# Fitting an antibody Fv to a Pseudomonadaceae antitoxin

An arginine, long and positively charged, stood at the start of a helix in the binding site, flanked by small polar residues and hydrophobic patches. It belonged to the target, an MbcA/ParS/Xre antitoxin family protein from Pseudomonadaceae. None of the binders described here was made or assayed; all structures and binding effects were computed.

Target sequence: MPESGVAEHLEQVEALAIEVFGSRATALAWLASPNFALDGRTPHSLCTTILGALQVRRLLRSIEYGGVL

Starting Fv: VH: QVQLVQSGAEVKKPGASVKVSCKASGYIFTKSSIHWVRQAPGQGLEYMGWIDLNLPLLNYAQKFQGRVTMTRDTSISTVYMEVRRLRSDDTAVYYCATEKYILDVWGQGTLVTVSS VL: DIVMTQSPSSLSASVGDRVTITCRASQNISKYLHWYQHEPGKAPKLLIYAADKLQGGVTSRFSGSGSGTDFTLTISTLQPEDFATYYCLQDYTTSFTFGGGTKVDIK

Structure prediction before any mutation:
């Protein structure tokens, strides 16, 4: 059962991804793709918990400021 | 001001391939994806797929999977869309469009005519 | 792919008429539905985004409504420049789809 507030955090993750990548299509594809920085997990799979969603937000902010793509 | 400039019209025979280019001129979009849409005579708009300008991410609409290849040259903000094994029903005007949150800036269109 | 069913496929109307065009999605797409105007020989033009938001520079005669699966584009008072084909587009998934289009002709 999803944690309370997970849907709100997922919305925030999606909005941030769209802002970072400038494209909803790219943002959704990135969220669905296995990611090396997440040990091969998809960003979307982490967004089933609030802590995981916050981890994804931190990754997106890192990418925004010159981090790993 | 950004413009999308596409390559010129092409006439092809069935079985051939066509490669259409789409170049962003003016400022270079570093945060965008390029989408391809076509319209055959007497038909509606048909979505073909997209490629990102920076990330190695793309998607082809199911109808075009296996016949369409999209590539990019990141150094000049240009994408290419290739349709292989052309048929007469691939005759259409092909558009590129940039997604900056919404599909908003469109290229001028490229007419591809497939006739024997 | 999400199927977008647009109706009617064509209609005839007079200048001054109120025109309503509908689009139905095969699944819930929230508000990820956009409306375009298209004239042959020109690139499509965005009119309404996110179901009900008017694009800058577009006349307020155009409005949109709906969410989920059922969406409507309305032209309040049809003008001569509005005779065109109208398309809905969903971007809910990474594979966008257009509706079949509605051609608006002069009666």
């Amino acid at each position: 059962m999803p944690e309370s507030g997970v849907a709100e955090h997922l919305e925030q993750v999606e909005a941030l991804a769209i802002e970072v990548f400038g494209s909803r299509a790219t943002a959704l594809a990135w969220l669905a793709s296995p990611n090396f920085a997440l040990d091969g997990r998809t960003p979307h799979s982490l967004c089933t918990t609030i802590l995981g969603a916050l981890q994804v937000r931190r990754l997106l902010r890192s990418i925004e400021y010159g981090g790993v793509l | 001001q950004v413009q999308l400039v596409q390559s010129g019209a092409e006439v092809k025979k069935p079985g051939a391939s066509v490669k259409v280019s789409c170049k962003a001129s003016g400022y270079i979009f570093t945060k965008s994806s390029i989408h391809w849409v076509r319209q055959a005579p007497g038909q509606g708009l048909e979505y073909m797929g997209w490629i990102d300008l920076n990330l190695p991410l793309l998607n082809y609409a199911q109808k075009f999977q296996g016949r369409v290849t999209m590539t990019r040259d990141t150094s000049i903000s240009t994408v290419y869309m290739e349709v292989r094994r052309l048929r007469s029903d691939d005759t259409a005007v092909y558009y590129c469009a940039t997604e900056k949150y919404i599909l908003d800036v469109w290229g001028q269109g490229t007419l591809v005519t497939v006739s024997s | 792919d999400i199927v977008m069913t647009q109706s009617p496929s064509s209609l005839s109307a007079s200048v001054g008429d109120r025109v309503t065009i509908t689009c139905r999605a095969s699944q819930n797409i929230s508000k990820y539905l956009h409306w375009y105007q298209h004239e042959p020989g020109k690139a499509p033009k965005l009119l309404i985004y996110a179901a009900d938001k008017l694009q800058g520079g577009v006349t307020s005669r155009f409005s949109g409504s709906g969410s989920g699966t059922d969406f409507t584009l309305t032209i309040s008072t049809l003008q001569p420049e509005d005779f065109a084909t109208y398309y809905c587009l969903q971007d809910y998934t990474t594979s966008f789809t257009f509706g079949g289009g509605t051609k608006v002709d002069i009666k």

Binder residues are labelled HC (heavy chain) or LC (light chain) and numbered sequentially along each chain. Residues without a label belong to the target.

## Step 1

The first variant combined HC Lys31Asp with LC Tyr32Gly/Tyr92Lys/Thr94Tyr. HC Lys31 lay against Val20 and Phe21, both LC tyrosines hydrogen-bonded to Arg24, and LC Thr94 touched Leu28 and Ala29.

Predicted binding was greatly diminished, and the starting design remained the current lead. The complex could not be modelled reliably. Removing a ring and adding a positive charge near Arg24 may both have hurt.

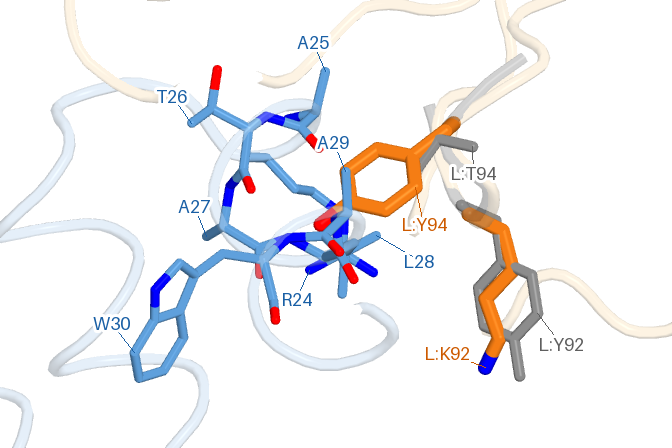
LC Tyr92Lys/Thr94Tyr laid onto the earlier pose near Arg24, Leu28 and Ala29, with old side chains gray, new ones orange and target residues blue. The close-ups each come from a single predicted structure, whose polar contacts are dashed; some don't hold up in repeat predictions, and the text doesn't count them.

## Step 2

HC Asp52Asn and LC Asp91Asn each replaced an acid with an amide. HC Asp52 hydrogen-bonded to Thr26, and the LC Asp91 backbone to Arg24.

The variant was predicted to be roughly equivalent to the current lead and was set aside. Both bonds survived, and HC Ser33 added one to Thr26, so neither charge appeared essential.

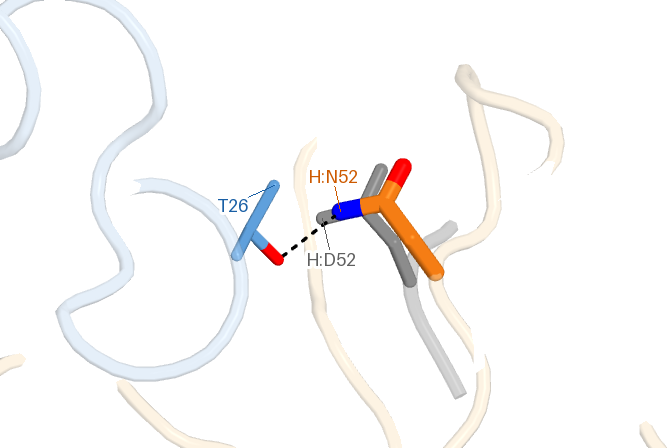
HC Asp52Asn beside Thr26.

## Step 3

LC Tyr32Val/Phe96Pro removed the rings that rested on Arg24 and Ala25, respectively.

As a result, much predicted affinity was lost, and the swaps were dropped. No trustworthy pose emerged. Valine may have been too short for the arginine, or proline may have distorted CDR-L3.

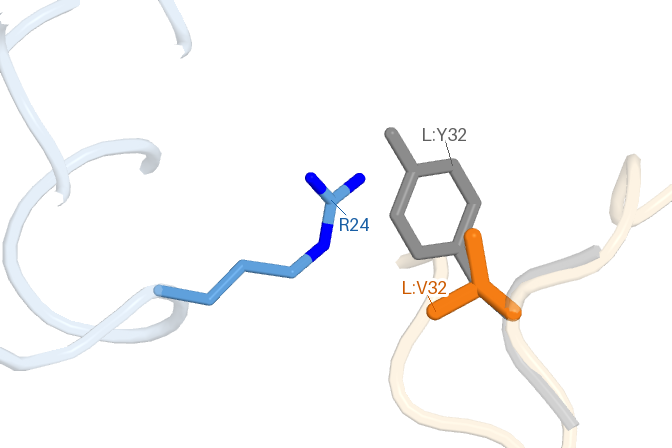
LC Tyr32Val laid onto the earlier pose beside Arg24.

## Step 4

HC Leu57Phe altered a CDR-H2 residue touching Ala29 and Trp30, while LC Thr94Val altered a CDR-L3 residue touching Leu28 and Ala29.

With both in place, predicted binding was stronger, and this design became the current lead. HC Phe57 extended its reach to Thr26, and LC Val94 kept the threonine's partners, although HC Tyr101 lost its hold on Gly22. A broader ring and a methyl in place of a hydroxyl plausibly suited this largely nonpolar helix face.

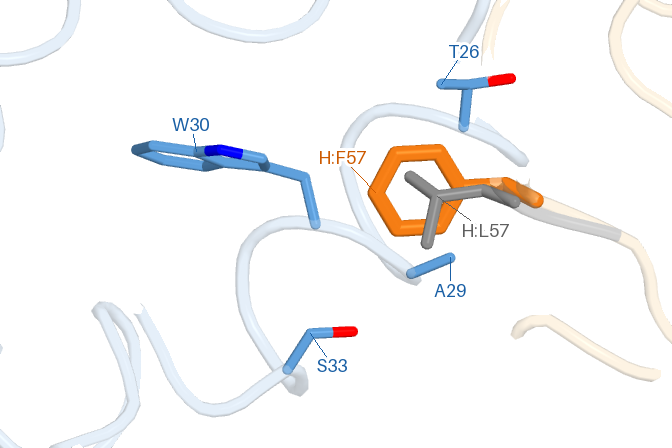
HC Leu57Phe beside Thr26, Ala29 and Trp30.

## Step 5

HC Ser33Ile/Asn54Tyr/Glu99Gln was joined by LC Tyr32Thr. HC Ser33 and HC Glu99 hydrogen-bonded to Ser23, and the glutamate also bound the backbone of Arg24 and Ala25. LC Tyr32 leaned on Arg24, while HC Asn54 had no lasting contact.

Predicted affinity fell sharply, and the variant was discarded. HC Ile33 touched Ser23 without bonding, HC Gln99 and LC Thr32 only grazed the target, and HC Tyr54 found no partner. Exposed backbone NH groups at the start of a helix attract carboxylates, so the glutamate was probably part of the loss.

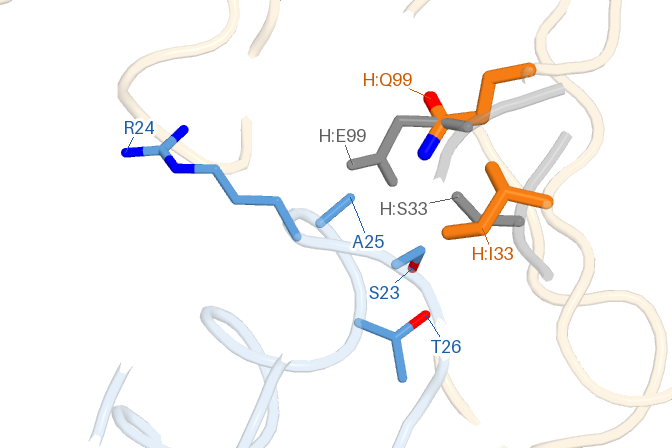
HC Ser33Ile/Glu99Gln near Ser23, Arg24 and Ala25.

## Step 6

LC Tyr32Leu/Phe96Val put branched aliphatic side chains in place of the rings on Arg24 and Ala25.

Modelled binding deteriorated badly, so the current lead stood. LC Leu32 still met Arg24, but LC Val96 fell out of contact. Leucine lacks an aromatic face for an arginine to lie against, which may have mattered.

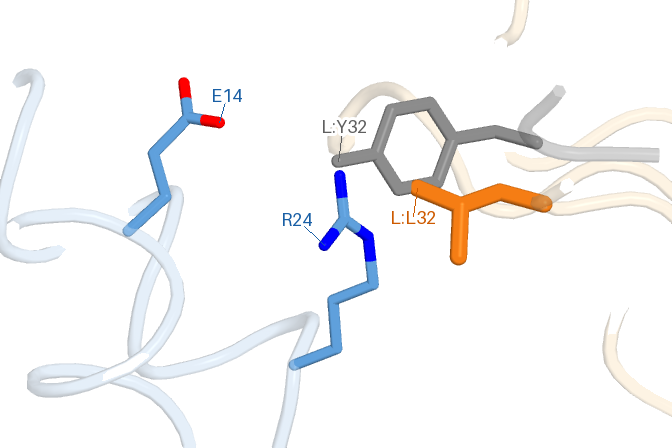
LC Tyr32Leu with Glu14 and Arg24.

## Step 7

Here LC Asp91Asn/Phe96Thr was examined. LC Asp91 bonded to Arg24 through its backbone, and LC Phe96 covered Ala25.

Predicted binding was enhanced, and the pair entered the current lead. The backbone bond persisted, while LC Thr96 made no steady contact. In CDR-H3, HC Lys100 gained packing against Ile18 and a salt bridge to Glu19. The benefit may therefore have been indirect, since contacts at the swapped positions did not explain it.

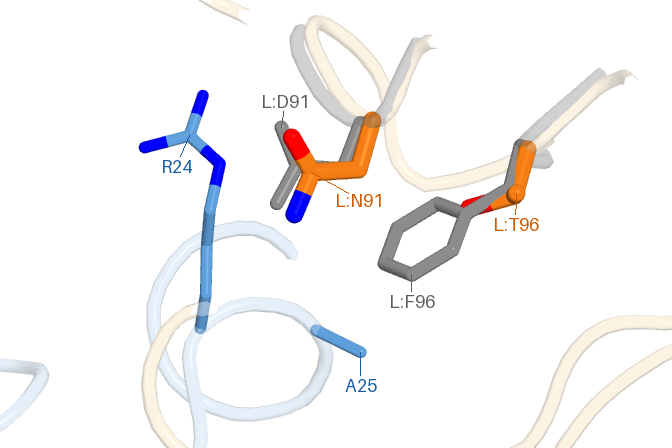
LC Asp91Asn/Phe96Thr near Arg24 and Ala25.

## Step 8

HC Asp52Tyr/Leu55Phe enlarged the CDR-H2 residues that bonded to Thr26 and touched Phe21, respectively.

This variant was computed to bind far worse than the current lead and was rejected. HC Tyr52 reached Phe21 and Ser23 but made no hydrogen bond to Thr26, and HC Phe55 only brushed Phe21. HC Phe57 left Ala29, suggesting that the added bulk displaced the loop.

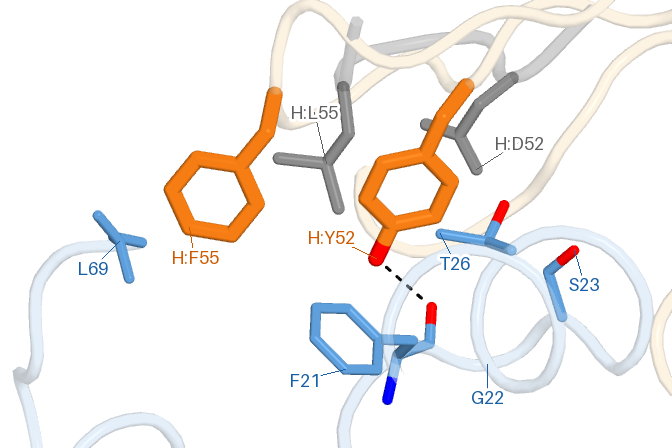
HC Asp52Tyr/Leu55Phe near Phe21, Ser23, Thr26 and Leu69.

## Step 9

HC Lys100Ser/Tyr101Ala shortened two CDR-H3 residues. Both touched Ile18 and engaged Glu19, the lysine by a salt bridge and the tyrosine by a hydrogen bond.

Predicted affinity was lost as a result, and the swaps were not kept. HC Ser100 preserved a backbone bond to Arg24, but neither replacement reached Ile18 or Glu19. That patch seemed to need long side chains with polar tips.

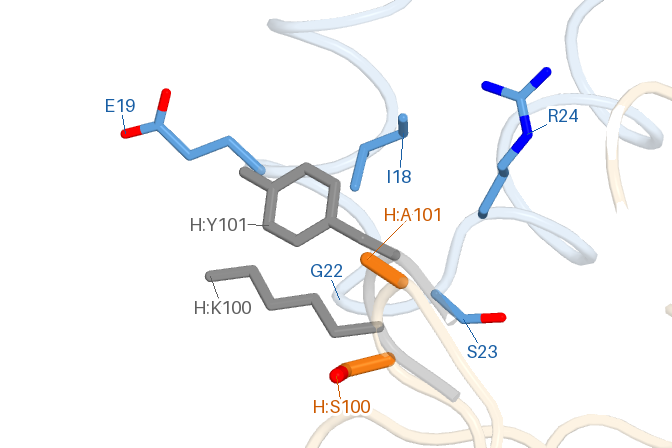
HC Lys100Ser/Tyr101Ala near Ile18, Glu19 and Arg24.

## Step 10

HC Lys31Leu/Phe57Trp came next. HC Lys31 touched Val20 and Phe21 and bonded to the Val20 backbone, while HC Phe57 covered Thr26, Ala29 and Trp30.

With these swaps, predicted binding was much weaker, leaving the current lead unchanged. HC Trp57 kept the ring's contacts and added target Ser33, but HC Leu31 merely skimmed Gly22. Losing the lysine's contacts was a plausible cause, though an oversized tryptophan could not be excluded.

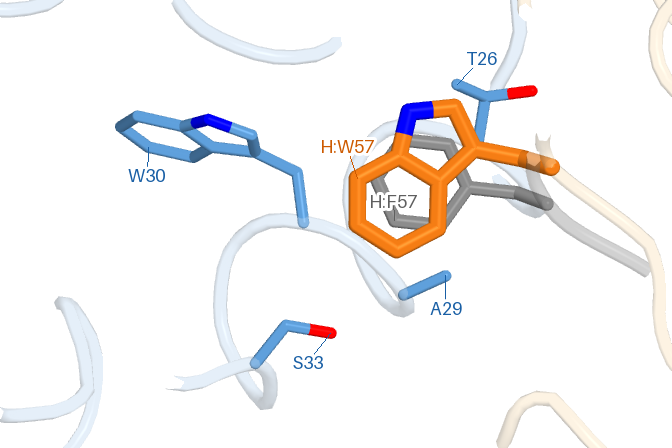
HC Phe57Trp beside target Thr26, Ala29, Trp30 and Ser33.

## Step 11

HC Trp50Met/Phe57His changed the CDR-H2 rings that together covered Ala25, Thr26, Ala29 and Trp30.

Computed affinity dropped steeply, and the variant was abandoned. HC Met50 touched only Ala25 and HC His57 only Thr26. The helix face apparently needed broader nonpolar cover.

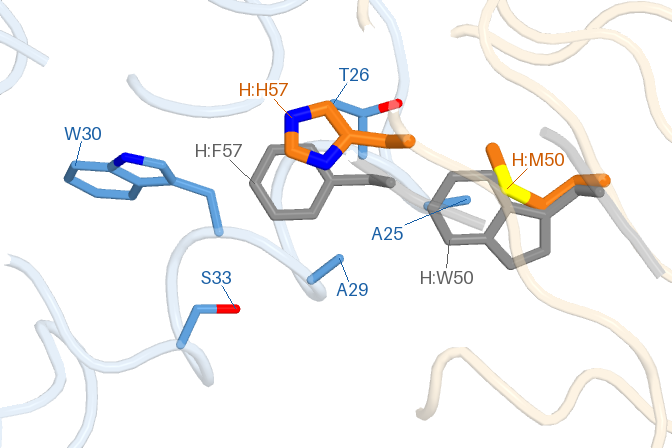
HC Trp50Met/Phe57His near Ala25, Thr26, Ala29 and Trp30.

## Step 12

HC Phe57Leu restored the original residue opposite Thr26, Ala29 and Trp30. It came with LC Asn91Ser, at a position whose backbone bonded to Arg24.

Predicted binding deteriorated greatly, and neither swap was retained. LC Ser91 kept the backbone bond, whereas HC Leu57 reached only Trp30. This supported a role for the phenylalanine without isolating it.

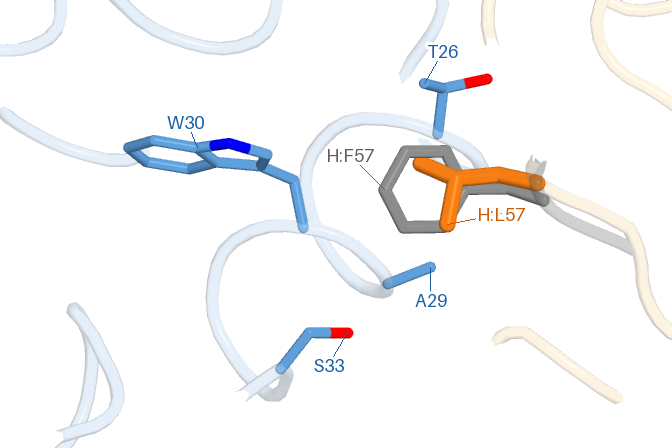
HC Phe57Leu beside Thr26, Ala29 and Trp30.

## Step 13

HC Ser33Asp/Lys100Trp/Tyr101Glu was examined with LC Val94Leu. HC Ser33 bonded to Ser23, the CDR-H3 pair held Ile18 and Glu19, and LC Val94 touched Leu28 and Ala29.

Modelled binding was severely diminished, so the current lead remained. HC Asp33 added a bond to Thr26 and LC Leu94 reached Ala25, but neither HC Trp100 nor HC Glu101 engaged Glu19. Exchanging a salt bridge for a nearby like charge may have outweighed the gains.

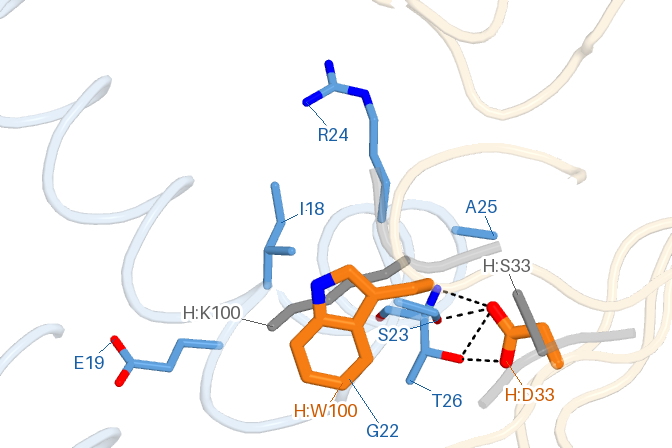
HC Ser33Asp/Lys100Trp near Glu19, Gly22, Ser23 and Thr26.

## Step 14

HC Trp50Ile/Tyr101Thr replaced one ring on Ala25, Thr26 and Ala29 and another on Ile18 and Glu19.

The prediction was far worse than for the current lead, and the pair was dropped. The variant could not be placed on the target with certainty, perhaps because both patches lost cover at once.

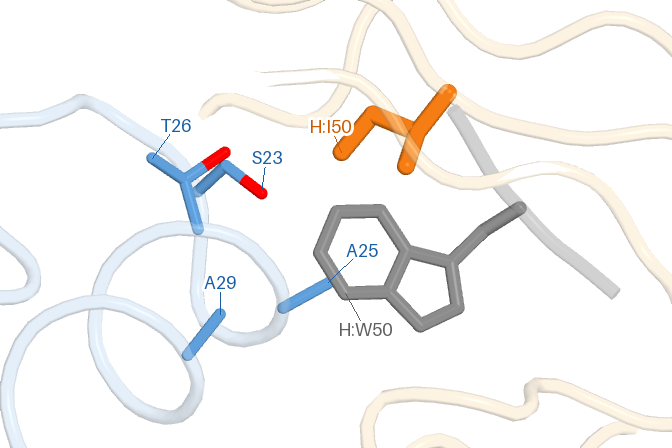
HC Trp50Ile near Ala25, Thr26 and Ala29.

## Step 15

HC Ser32Gln/Asp52Thr changed a CDR-H1 serine lightly touching Phe21, Gly22 and Ser23, along with the aspartate bonded to Thr26.

Predicted affinity suffered a large loss, and the variant was not adopted. HC Gln32 remained peripheral, and HC Thr52 touched Thr26 without bonding. HC Lys31 gave up its Val20 bond and bonded to Thr26 through its backbone, suggesting a shifted CDR-H1.

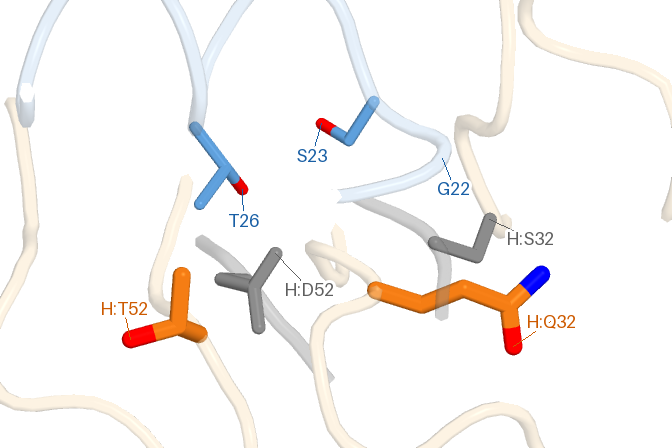
HC Ser32Gln/Asp52Thr near Gly22, Ser23 and Thr26.

## Step 16

HC Ile28Thr/Ser32Thr/Ile102Ala was combined with the reversion LC Thr96Phe. Of the old residues, only HC Ser32 had even a light hold on the target, along Phe21, Gly22 and Ser23.

With all four in place, predicted binding was stronger, giving a new current lead. LC Phe96 covered Ala25 again, while the HC replacements made no new contacts. Elsewhere, HC Glu99 settled against Ser23, HC Lys100 reached Gly22, and LC Tyr32 regained its bond to Arg24. The loops may have seated better, but no single swap could be credited.

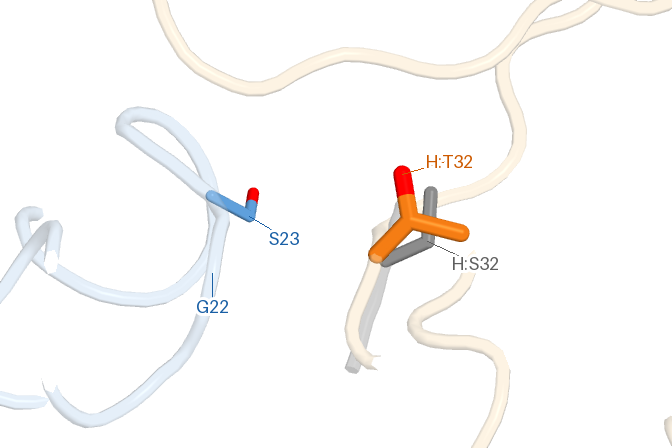
HC Ser32Thr beside Gly22 and Ser23.

## Step 17

HC Thr32Asp/Ser33Tyr altered the threonine skirting Phe21, Gly22 and Ser23, and the serine bonded to Ser23.

Predicted affinity went far down, and the current lead was kept. No dependable complex was obtained. A tyrosine may not have fitted the serine's space, or the new charge may have been unwelcome.

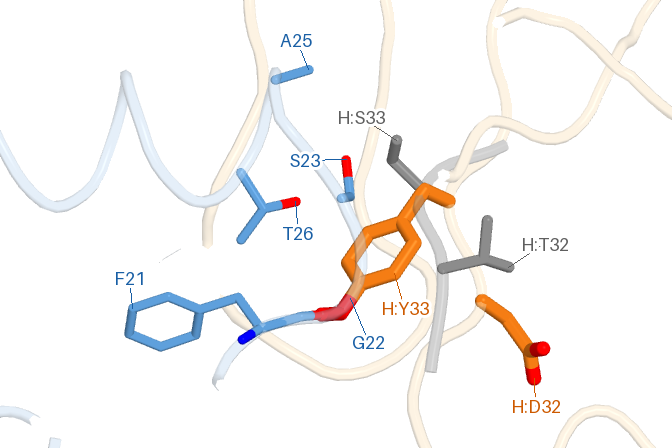
HC Thr32Asp/Ser33Tyr near Phe21, Gly22, Ser23 and Thr26.

## Step 18

LC Tyr32Phe/Phe96Leu removed the hydroxyl from the ring that touched and bonded to Arg24, and replaced the ring on Ala25.

Modelled binding held roughly steady, and the swaps were not carried forward. LC Phe32 still lay against Arg24, without the hydrogen bond. LC Leu96 lost Ala25, but HC Glu99 and LC Val94 moved against it. The ring at LC position 32 thus seemed to matter more than its hydroxyl.

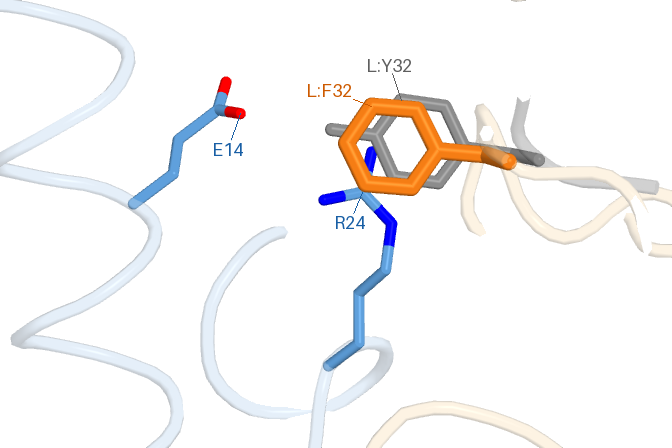
LC Tyr32Phe with Glu14 and Arg24.

## The resulting design

The best design was that of step 16, carrying HC Ile28Thr/Ser32Thr/Leu57Phe/Ile102Ala and LC Asp91Asn/Thr94Val. It was predicted to bind far better than the starting Fv, with a confidently modelled interface.

Final sequence: VH: QVQLVQSGAEVKKPGASVKVSCKASGYTFTKTSIHWVRQAPGQGLEYMGWIDLNLPFLNYAQKFQGRVTMTRDTSISTVYMEVRRLRSDDTAVYYCATEKYALDVWGQGTLVTVSS VL: DIVMTQSPSSLSASVGDRVTITCRASQNISKYLHWYQHEPGKAPKLLIYAADKLQGGVTSRFSGSGSGTDFTLTISTLQPEDFATYYCLQNYTVSFTFGGGTKVDIK

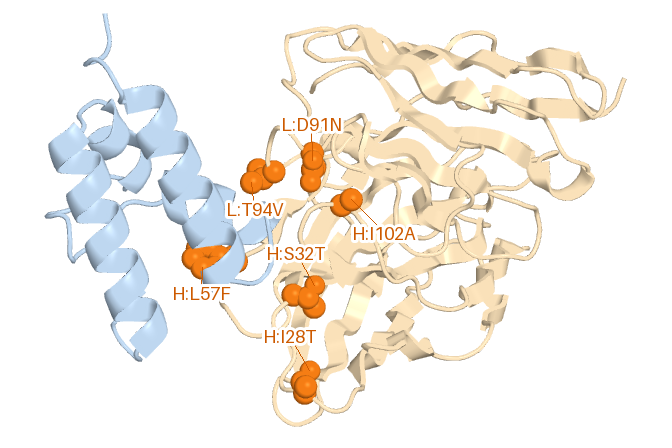
The whole final complex, with the target pale blue, the binder pale orange and side chains differing from the start as orange spheres.

## What the target favored

Because the swaps came in groups, preferences at single positions remained inferences. Around Arg24, the predictions favored tyrosine or phenylalanine at LC 32, supported by backbone bonds from LC Asn91 and LC Tyr92. They favored HC Glu99 at the start of the helix, a small polar HC Ser33 beside Ser23, and aspartate or asparagine at HC 52 for Thr26.

The helix face from Ala25 to Trp30 was best served by HC Trp50, HC Phe57 and a compact nonpolar LC Val94, while LC 96 was more tolerant. Ile18 and Glu19 suited the long, polar-tipped HC Lys100 and HC Tyr101, and the Val20 backbone suited HC Lys31.

The predictions argued against losing the ring beside Arg24, shrinking the aromatic cover on the helix, abandoning Glu19, or crowding Ser23 and Thr26 with bulky side chains.